# Substitutions in a nanobody against an allene oxide cyclase barrel-like protein

The target was an allene oxide cyclase barrel-like domain-containing protein from Actinomycetes: MYDNLHEILTSFGADIDFENPKLGQSGWYKADLVVPDEGRVGTVDGGYRLVLHRESDGMPMVHLSETLSFPQGDVHVQAWAEFPNLSNGDWLYCPAVGISGELTGRQGFRQWRPVELGKLAEAKVILFTSPTS

The starting nanobody, numbered sequentially along its chain, was: QVQLQESGGGLVQPGGSLRLSCAASGSIDSIFAMGWYRQVPGKERELVATIFINDNTNFADSARGRFTISRGNAKNTVYLQMNNLKPEDTAVYYCWSQDFRDFGKTTWGQGTQVTVSS

Here is the predicted structure of the unmutated complex.
């Protein structure tokens, strides 16, 4: 569907204790999805919540949940992630599923990584054609 | 590297007001958020207030409604206005900053003592 997106942050906030992240704390963000030289094709409305500290190393783990909106329909994204990976420039790989419109029942993935924090990320959103949706 | 310098602490009577300042220097373009923690001896540091680079704010319940956080004209200075101070607000107040690159990687100031006593 889209393999070369710029994700431009339009708003965000959090109630996270960044020094001592605690269970149940969360953050949120909204962004535009832009194809370079073609313009805006969709939006992101997302959030994350700290759900546990990993036993092996104490890593704060978050559950990420997003709704992506395109003219063709909406896409739901959920993933587990390490809290630092939300900002550190590594690609995040998230399962994705179409939940409305022409996209309903299609499965695929969403990838993103920050390029200019608080402003810009690179992104991909790929939904496969579903033969049985 | 970011360096943080607090000022404005001191002794104040219950019901009084105090304004803390924090100036950031160095690699300030990397700052995602700044704010204040406080620490009472024998207890863990607790979050008081956060201001993000987009000027959104967050407050601990104990501070909400009595404290405000704002950014100065230079954008590298943050203020904590503390009103209606109570003896339980007595603590060392630390400025802190959160880098864009790595959530959980924080920088701390040296701390400034706030004492609320009659």
């Amino acid at each position: 569907m889209y393999d070369n997106l710029h994700e431009i942050l339009t708003s965000f906030g959090a109630d996270i204790d960044f020094e001592n992240p605690k269970l149940g704390q969360s953050g949120w963000y909204k962004a535009d999805l832009v194809v370079p030289d073609e313009g805006r094709v969709g939006t992101v409305d997302g959030g994350y919540r700290l759900v546990l500290h990993r036993e092996s190393d104490g890593m704060p783990m978050v559950h990420l949940s997003e709704t992506l909106s395109f003219p063709q329909g909406d896409v739901h994204v959920q993933a587990w992630a390490e809290f630092p990976n939300l900002s550190n420039g590594d690609w995040l790989y998230c399962p994705a599923v179409g939940i409305s419109g022409e996209l309903t029942g299609r499965q695929g993935f969403r990838q993103w990584r920050p390029v200019e924090l608080g402003k810009l990320a690179e992104a991909k959103v790929i939904l496969f054609t579903s033969p049985t949706s | 590297q970011v360096q943080l310098q607090e000022s404005g602490g001191g002794l104040v009577q219950p019901g009084g007001s105090l304004r803390l300042s924090c100036a950031a220097s160095g690699s300030i373009d990397s700052i995602f958020a700044m704010g204040w923690y406080r620490q009472v001896p024998g207890k863990e540091r607790e979050l008081v207030a956060t201001i993000f680079i987009n000027d959104n704010t967050n407050f601990a319940d104990s501070a909400r409604g009595r404290f405000t956080i704002s950014r100065g004209n230079a954008k590298n200075t943050v203020y904590l206005q503390m009103n209606n101070l109570k003896p339980e607000d007595t603590a060392v107040y630390y400025c802190w900053s959160q880098d864009f690159r790595d959530f959980g990687k924080t920088t701390w100031g040296q701390g400034t003592q706030v004492t609320v006593s009659s």

All structures and outcomes here were computed, and none was checked by experiment.

1. We begin with F to L at position 103 and G to L at position 104, in the binder's CDR3. The prediction flagged little change in affinity, so the starting design remained the parent sequence. L103 kept target F83 and S87 but lost F18, L86 and a backbone hydrogen bond to S87, while L104 reached target M59, P60 and P84. Gains and losses may have cancelled.

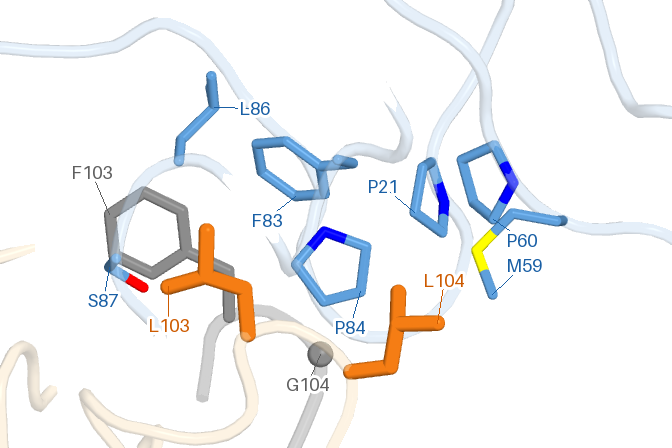
F to L at position 103 and G to L at position 104 near target M59, P60, F83, P84 and S87, with old side chains gray, new ones orange and target residues blue. In every panel, a dashed line is a polar contact in that particular model; only those that persist from model to model count as bonds in the text.

2. Carrying Q to N at position 98 and F to W at position 100, the nanobody was predicted to bind less well than the parent sequence. The two positions still met target F18 and L117, respectively, but binder F103 lost its backbone hydrogen bond to target S87, a possible reason for the drop.

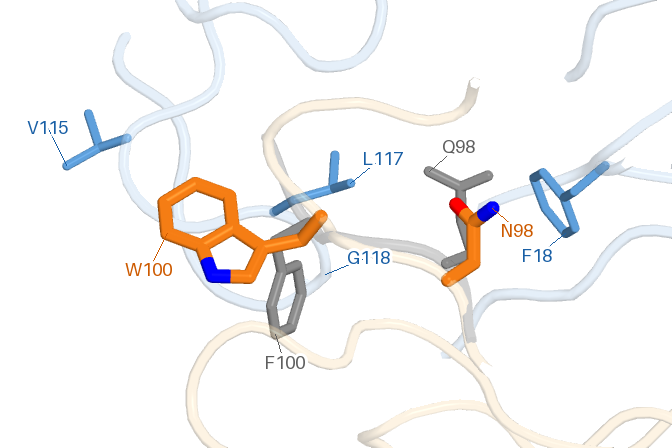
F to W at position 100 and Q to N at position 98, with target F18 and L117.

3. For N to Y at position 58 and T to N at position 106, computed affinity came back sharply down. Binder N58 had rested against target D15, and binder T106 had hydrogen-bonded to target E19. The variant could not be placed reliably, so its contacts were unknown.

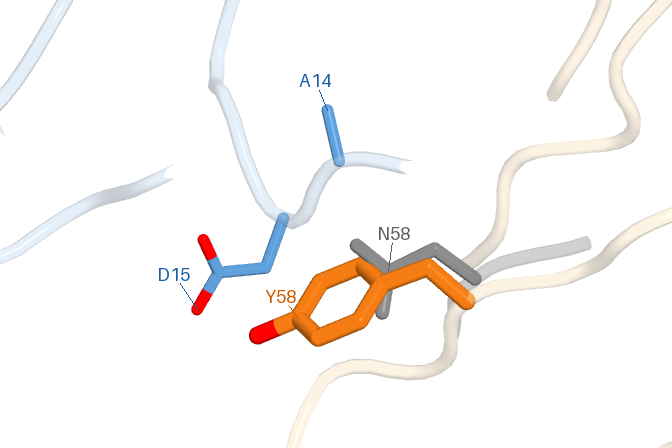
N to Y at position 58, with target A14 and D15.

4. Between the parent sequence and a variant with I to Y at position 53 and T to V at position 106, the better predicted binder was the parent, by far. Binder I53 had only grazed target F12. Valine lacks the hydroxyl that threonine offered target E19, but without a dependable structure the cause stayed open.

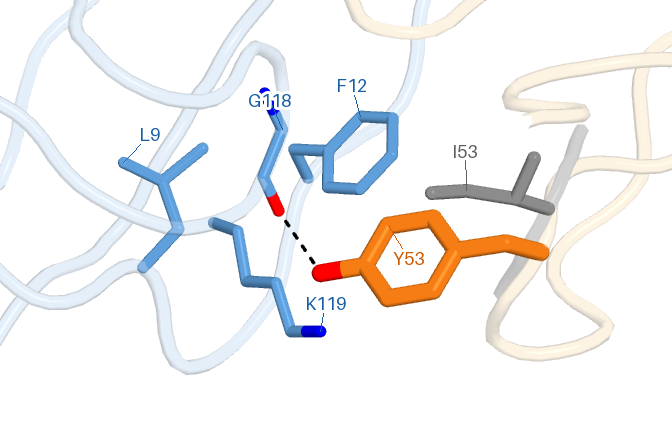
I to Y at position 53, with target L9, F12 and K119.

5. With N to R at position 58, Q to I at position 98 and T to L at position 106, modelled affinity seemed lower. The original polar side chains had met target D15, F18 and E19, respectively. The new complex was too uncertain to show which change mattered.

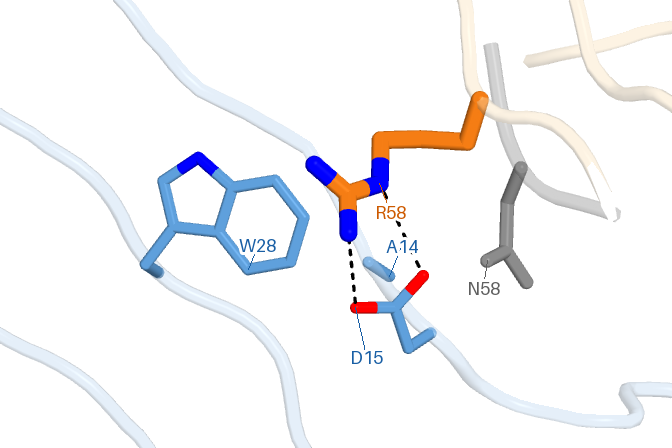
N to R at position 58, with target A14, D15 and W28.

6. Combining F to V at position 52, F to Y at position 103 and T to I at position 106 was likely a large setback for predicted binding. No trustworthy arrangement emerged. Binder F52 had covered target F12, A14 and F18, a hydrophobic patch that valine may have been too small to span.

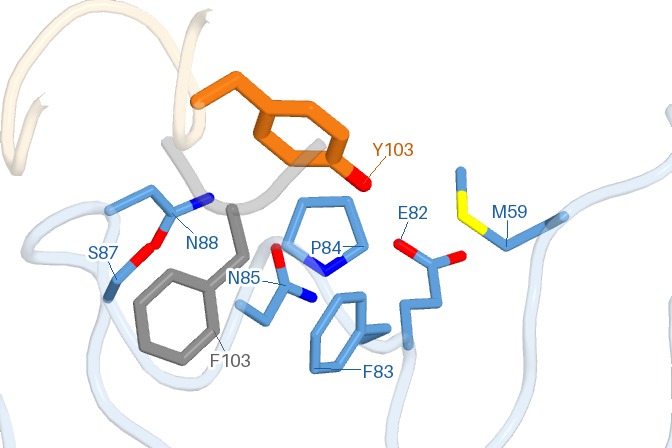
F to Y at position 103, laid onto the parent's pose, with target F83, P84 and S87.

7. Next came F to Y at position 32, F to M at position 100 and F to Y at position 103, flagged as a large predicted affinity loss. The three phenylalanines had touched target F12, F18, F83 and L117. Burying tyrosine hydroxyls against such oily surfaces may be costly, though the variant's placement was unresolved.

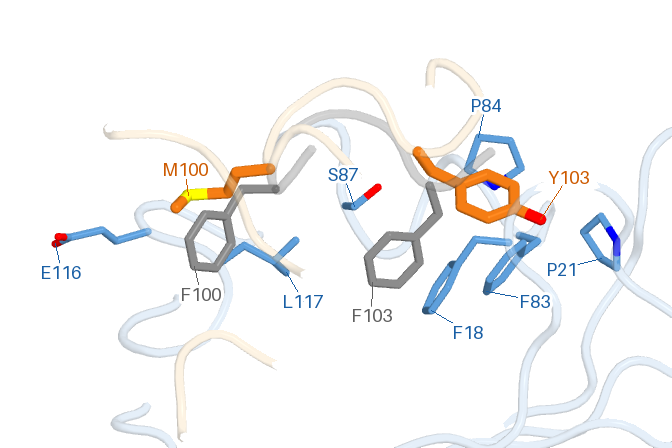
F to Y at position 103 and F to M at position 100, with target F18, F83 and L117.

8. Carrying F to W at position 100, R to L at position 101 and G to L at position 104, the nanobody was impaired in predicted binding. Binder F100 had leaned on target L117, while the other two hardly reached the target. With no reliable new geometry, the contacts offered no explanation.

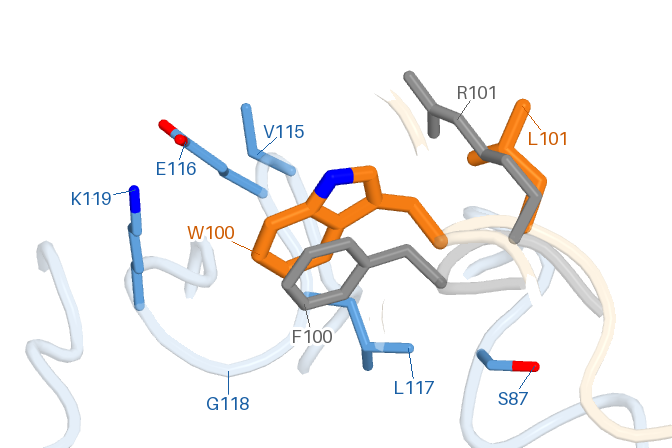
F to W at position 100 and R to L at position 101, with target S87, E116 and L117.

9. For N to I at position 58 and F to L at position 103, computed affinity went far down, and the binding mode was unclear. Binder L103 had been tolerated in the first variant, so suspicion fell on isoleucine beside the charged target D15, or on the absence of binder L104.

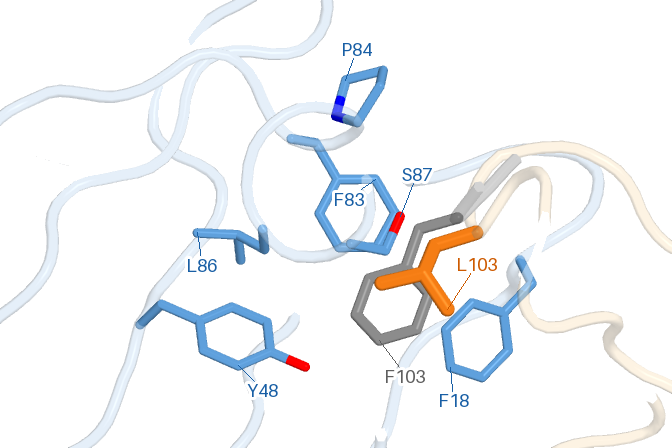
F to L at position 103, with target F18, F83, L86 and S87.

10. Between the parent sequence and a variant with N to H at position 56 and F to W at position 100, the better predicted binder was the variant, which became the new parent. Binder H56 lay against target G13, exchanging a hydrogen bond to the backbone of F12 for one to A14. The broader W100 ring covered target E116 as well as L117, and binder I53 reached target K119. Since W100 had appeared in two losing variants, its companions probably mattered.

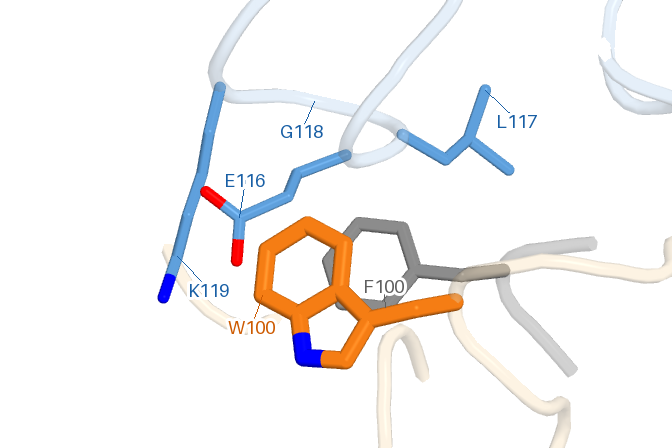
F to W at position 100, with target E116, L117, G118 and K119.

11. With N to Q at position 58, W to Y at position 100 and F to D at position 103, modelled affinity appeared much lower. Binder Q58 hydrogen-bonded to the target backbone at D15 and I16, and binder Y100 kept the tryptophan's partners. D103, however, let go of target F83, L86 and L117, suggesting that a short, charged side chain suited this hydrophobic patch poorly.

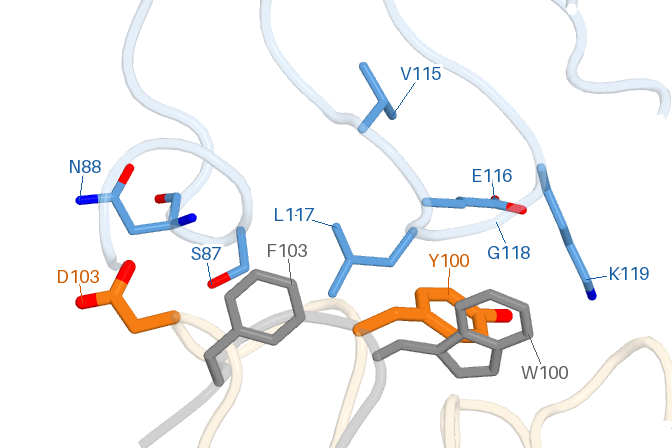
W to Y at position 100 and F to D at position 103, with target S87, N88, E116 and L117.

12. Together, F to Y at position 32, W to R at position 96 and F to L at position 103 were likely a major setback for computed binding. Binder W96 had contacted target F18 and hydrogen-bonded to E19. Arginine might complement that glutamate but would sacrifice the aromatic face; no credible complex was available to check this.

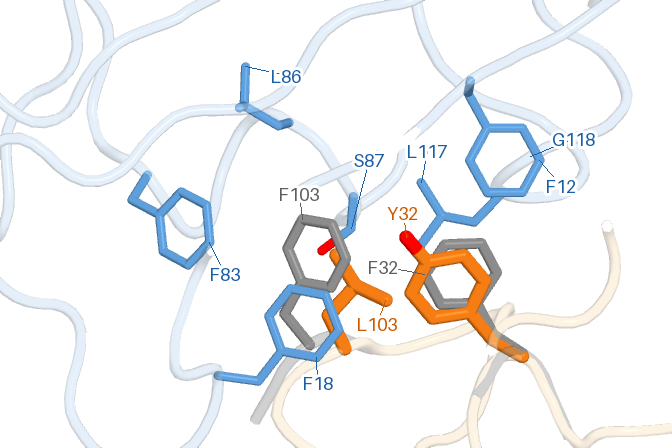
F to L at position 103 and F to Y at position 32, laid onto the parent's pose, with target F12, F18 and F83.

13. For F to M at position 32, N to Y at position 54 and D to W at position 99, the prediction flagged a steep affinity loss. Binder F32 and N54 had both met target F12, with N54 hydrogen-bonding to its backbone. That grip may have been disrupted, although the variant's orientation remained uncertain.

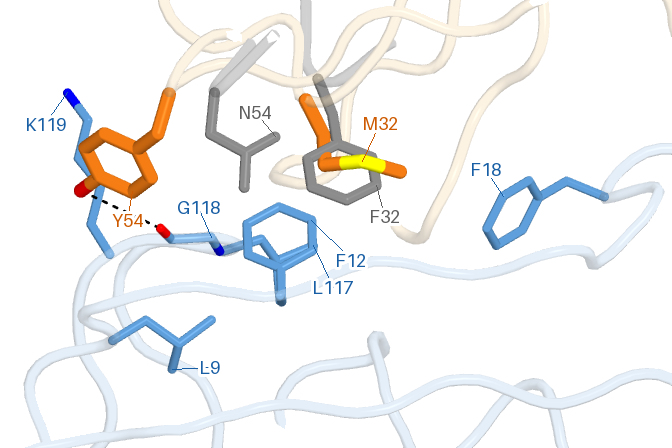
N to Y at position 54 and F to M at position 32, with target L9, F12 and F18.

14. Carrying Q to N at position 98, F to L at position 103 and G to L at position 104, the nanobody improved in predicted binding and became the parent sequence. Where glycine had made no lasting contact, L104 met target F18, P60, F83 and P84, plausibly filling out the hydrophobic patch beside binder L103. Binder W100 gained a backbone hydrogen bond to target S87, while binder N98 only brushed target F18. The same leucines had been neutral in the first variant, so N98 or the newer background presumably contributed.

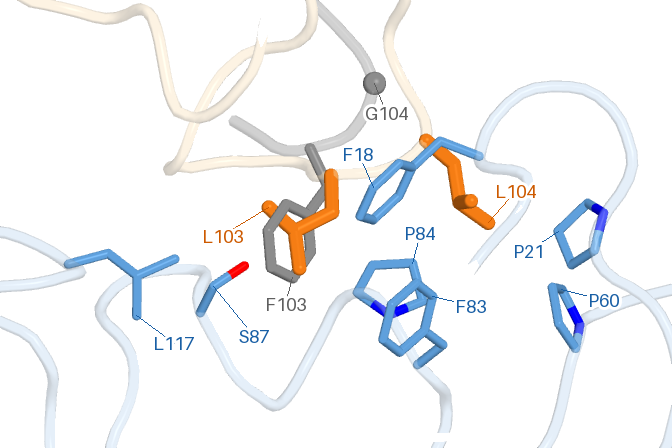
F to L at position 103 and G to L at position 104, with target F18, P60, F83 and P84.

15. For S to N at position 30, R to A at position 101 and T to L at position 106, computed affinity went up, and all three were carried forward. L106 traded a hydrogen bond to target E19 for packing against F18 and E19, while binder R45 formed a salt bridge with that glutamate, perhaps compensating. The backbone of binder A101 hydrogen-bonded to target N88, and binder N30 merely skimmed target L117. No single substitution could take the credit.

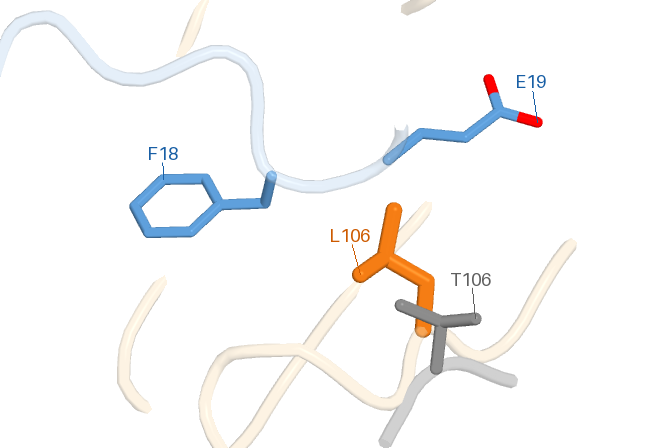
T to L at position 106, with target F18 and E19.

16. Between the parent sequence and a variant with F to A at position 52, D to N at position 102 and L to F at position 104, the prediction strongly preferred the parent. None of the new residues held a steady contact, the nanobody shifted, and its R45 salt bridge and N58 hydrogen bonds vanished. Alanine may have left target F12 and F18 uncovered, or phenylalanine may have crowded target P60 and P84.

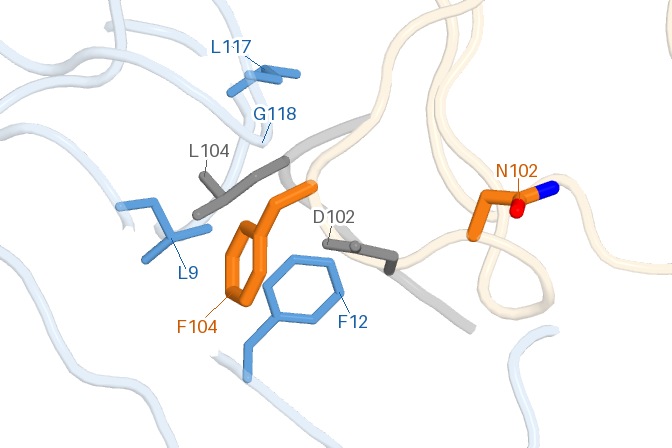
L to F at position 104 and D to N at position 102, with the parent laid onto the new pose, and target L9, F12 and L117.

17. With N to K at position 98, D to Y at position 102 and L to M at position 106, expected affinity looked far lower. Of the replaced residues, only L106 had made substantial contact, with target F18 and E19. Lysine's charge might have been unwelcome near that phenylalanine, but the complex was too poorly defined to tell.

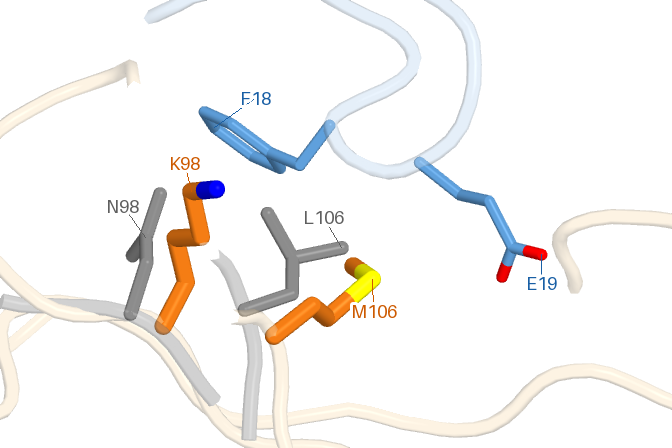
L to M at position 106 and N to K at position 98, with target F18 and E19.

The best design overall was variant 15, which had a confidently modelled interface and was predicted to bind far better than the start. It accumulated N30, H56, N98, W100, A101, L103, L104 and L106.

Its sequence was: QVQLQESGGGLVQPGGSLRLSCAASGSIDNIFAMGWYRQVPGKERELVATIFINDHTNFADSARGRFTISRGNAKNTVYLQMNNLKPEDTAVYYCWSNDWADLLKLTWGQGTQVTVSS

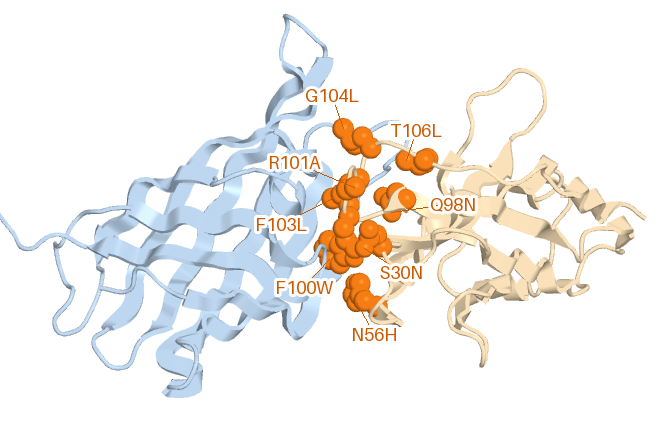
The final complex, with the target pale blue, the binder pale orange and side chains that differ from the start as orange spheres.

So what did this target want? The predictions favored hydrophobic cover for target F12 and F18, supplied by the binder's aromatic F32, F52 and W96 and by L106. In CDR3, they favored a broad ring at position 100 against target L9, F12 and L117, leucines at 103 and 104 around target F83, and backbone hydrogen bonds to target S87 and N88.

Along the target's stretch from F12 to E19, they also favored polar partners. Binder N54 and N58 bonded to the backbone, with H56 alongside, while binder N58, Y37 and R45 engaged target D15, D17 and E19, respectively. Framework L47 and W108 added packing there.

The predictions disfavored variants with small residues at binder position 52, aspartate or tyrosine at 103, or replacements for F32, N54, N58 or W96. Because every variant combined substitutions, these warnings remained inferences: W100, L103, L104 and L106 each appeared in both gains and losses, depending on the company they kept.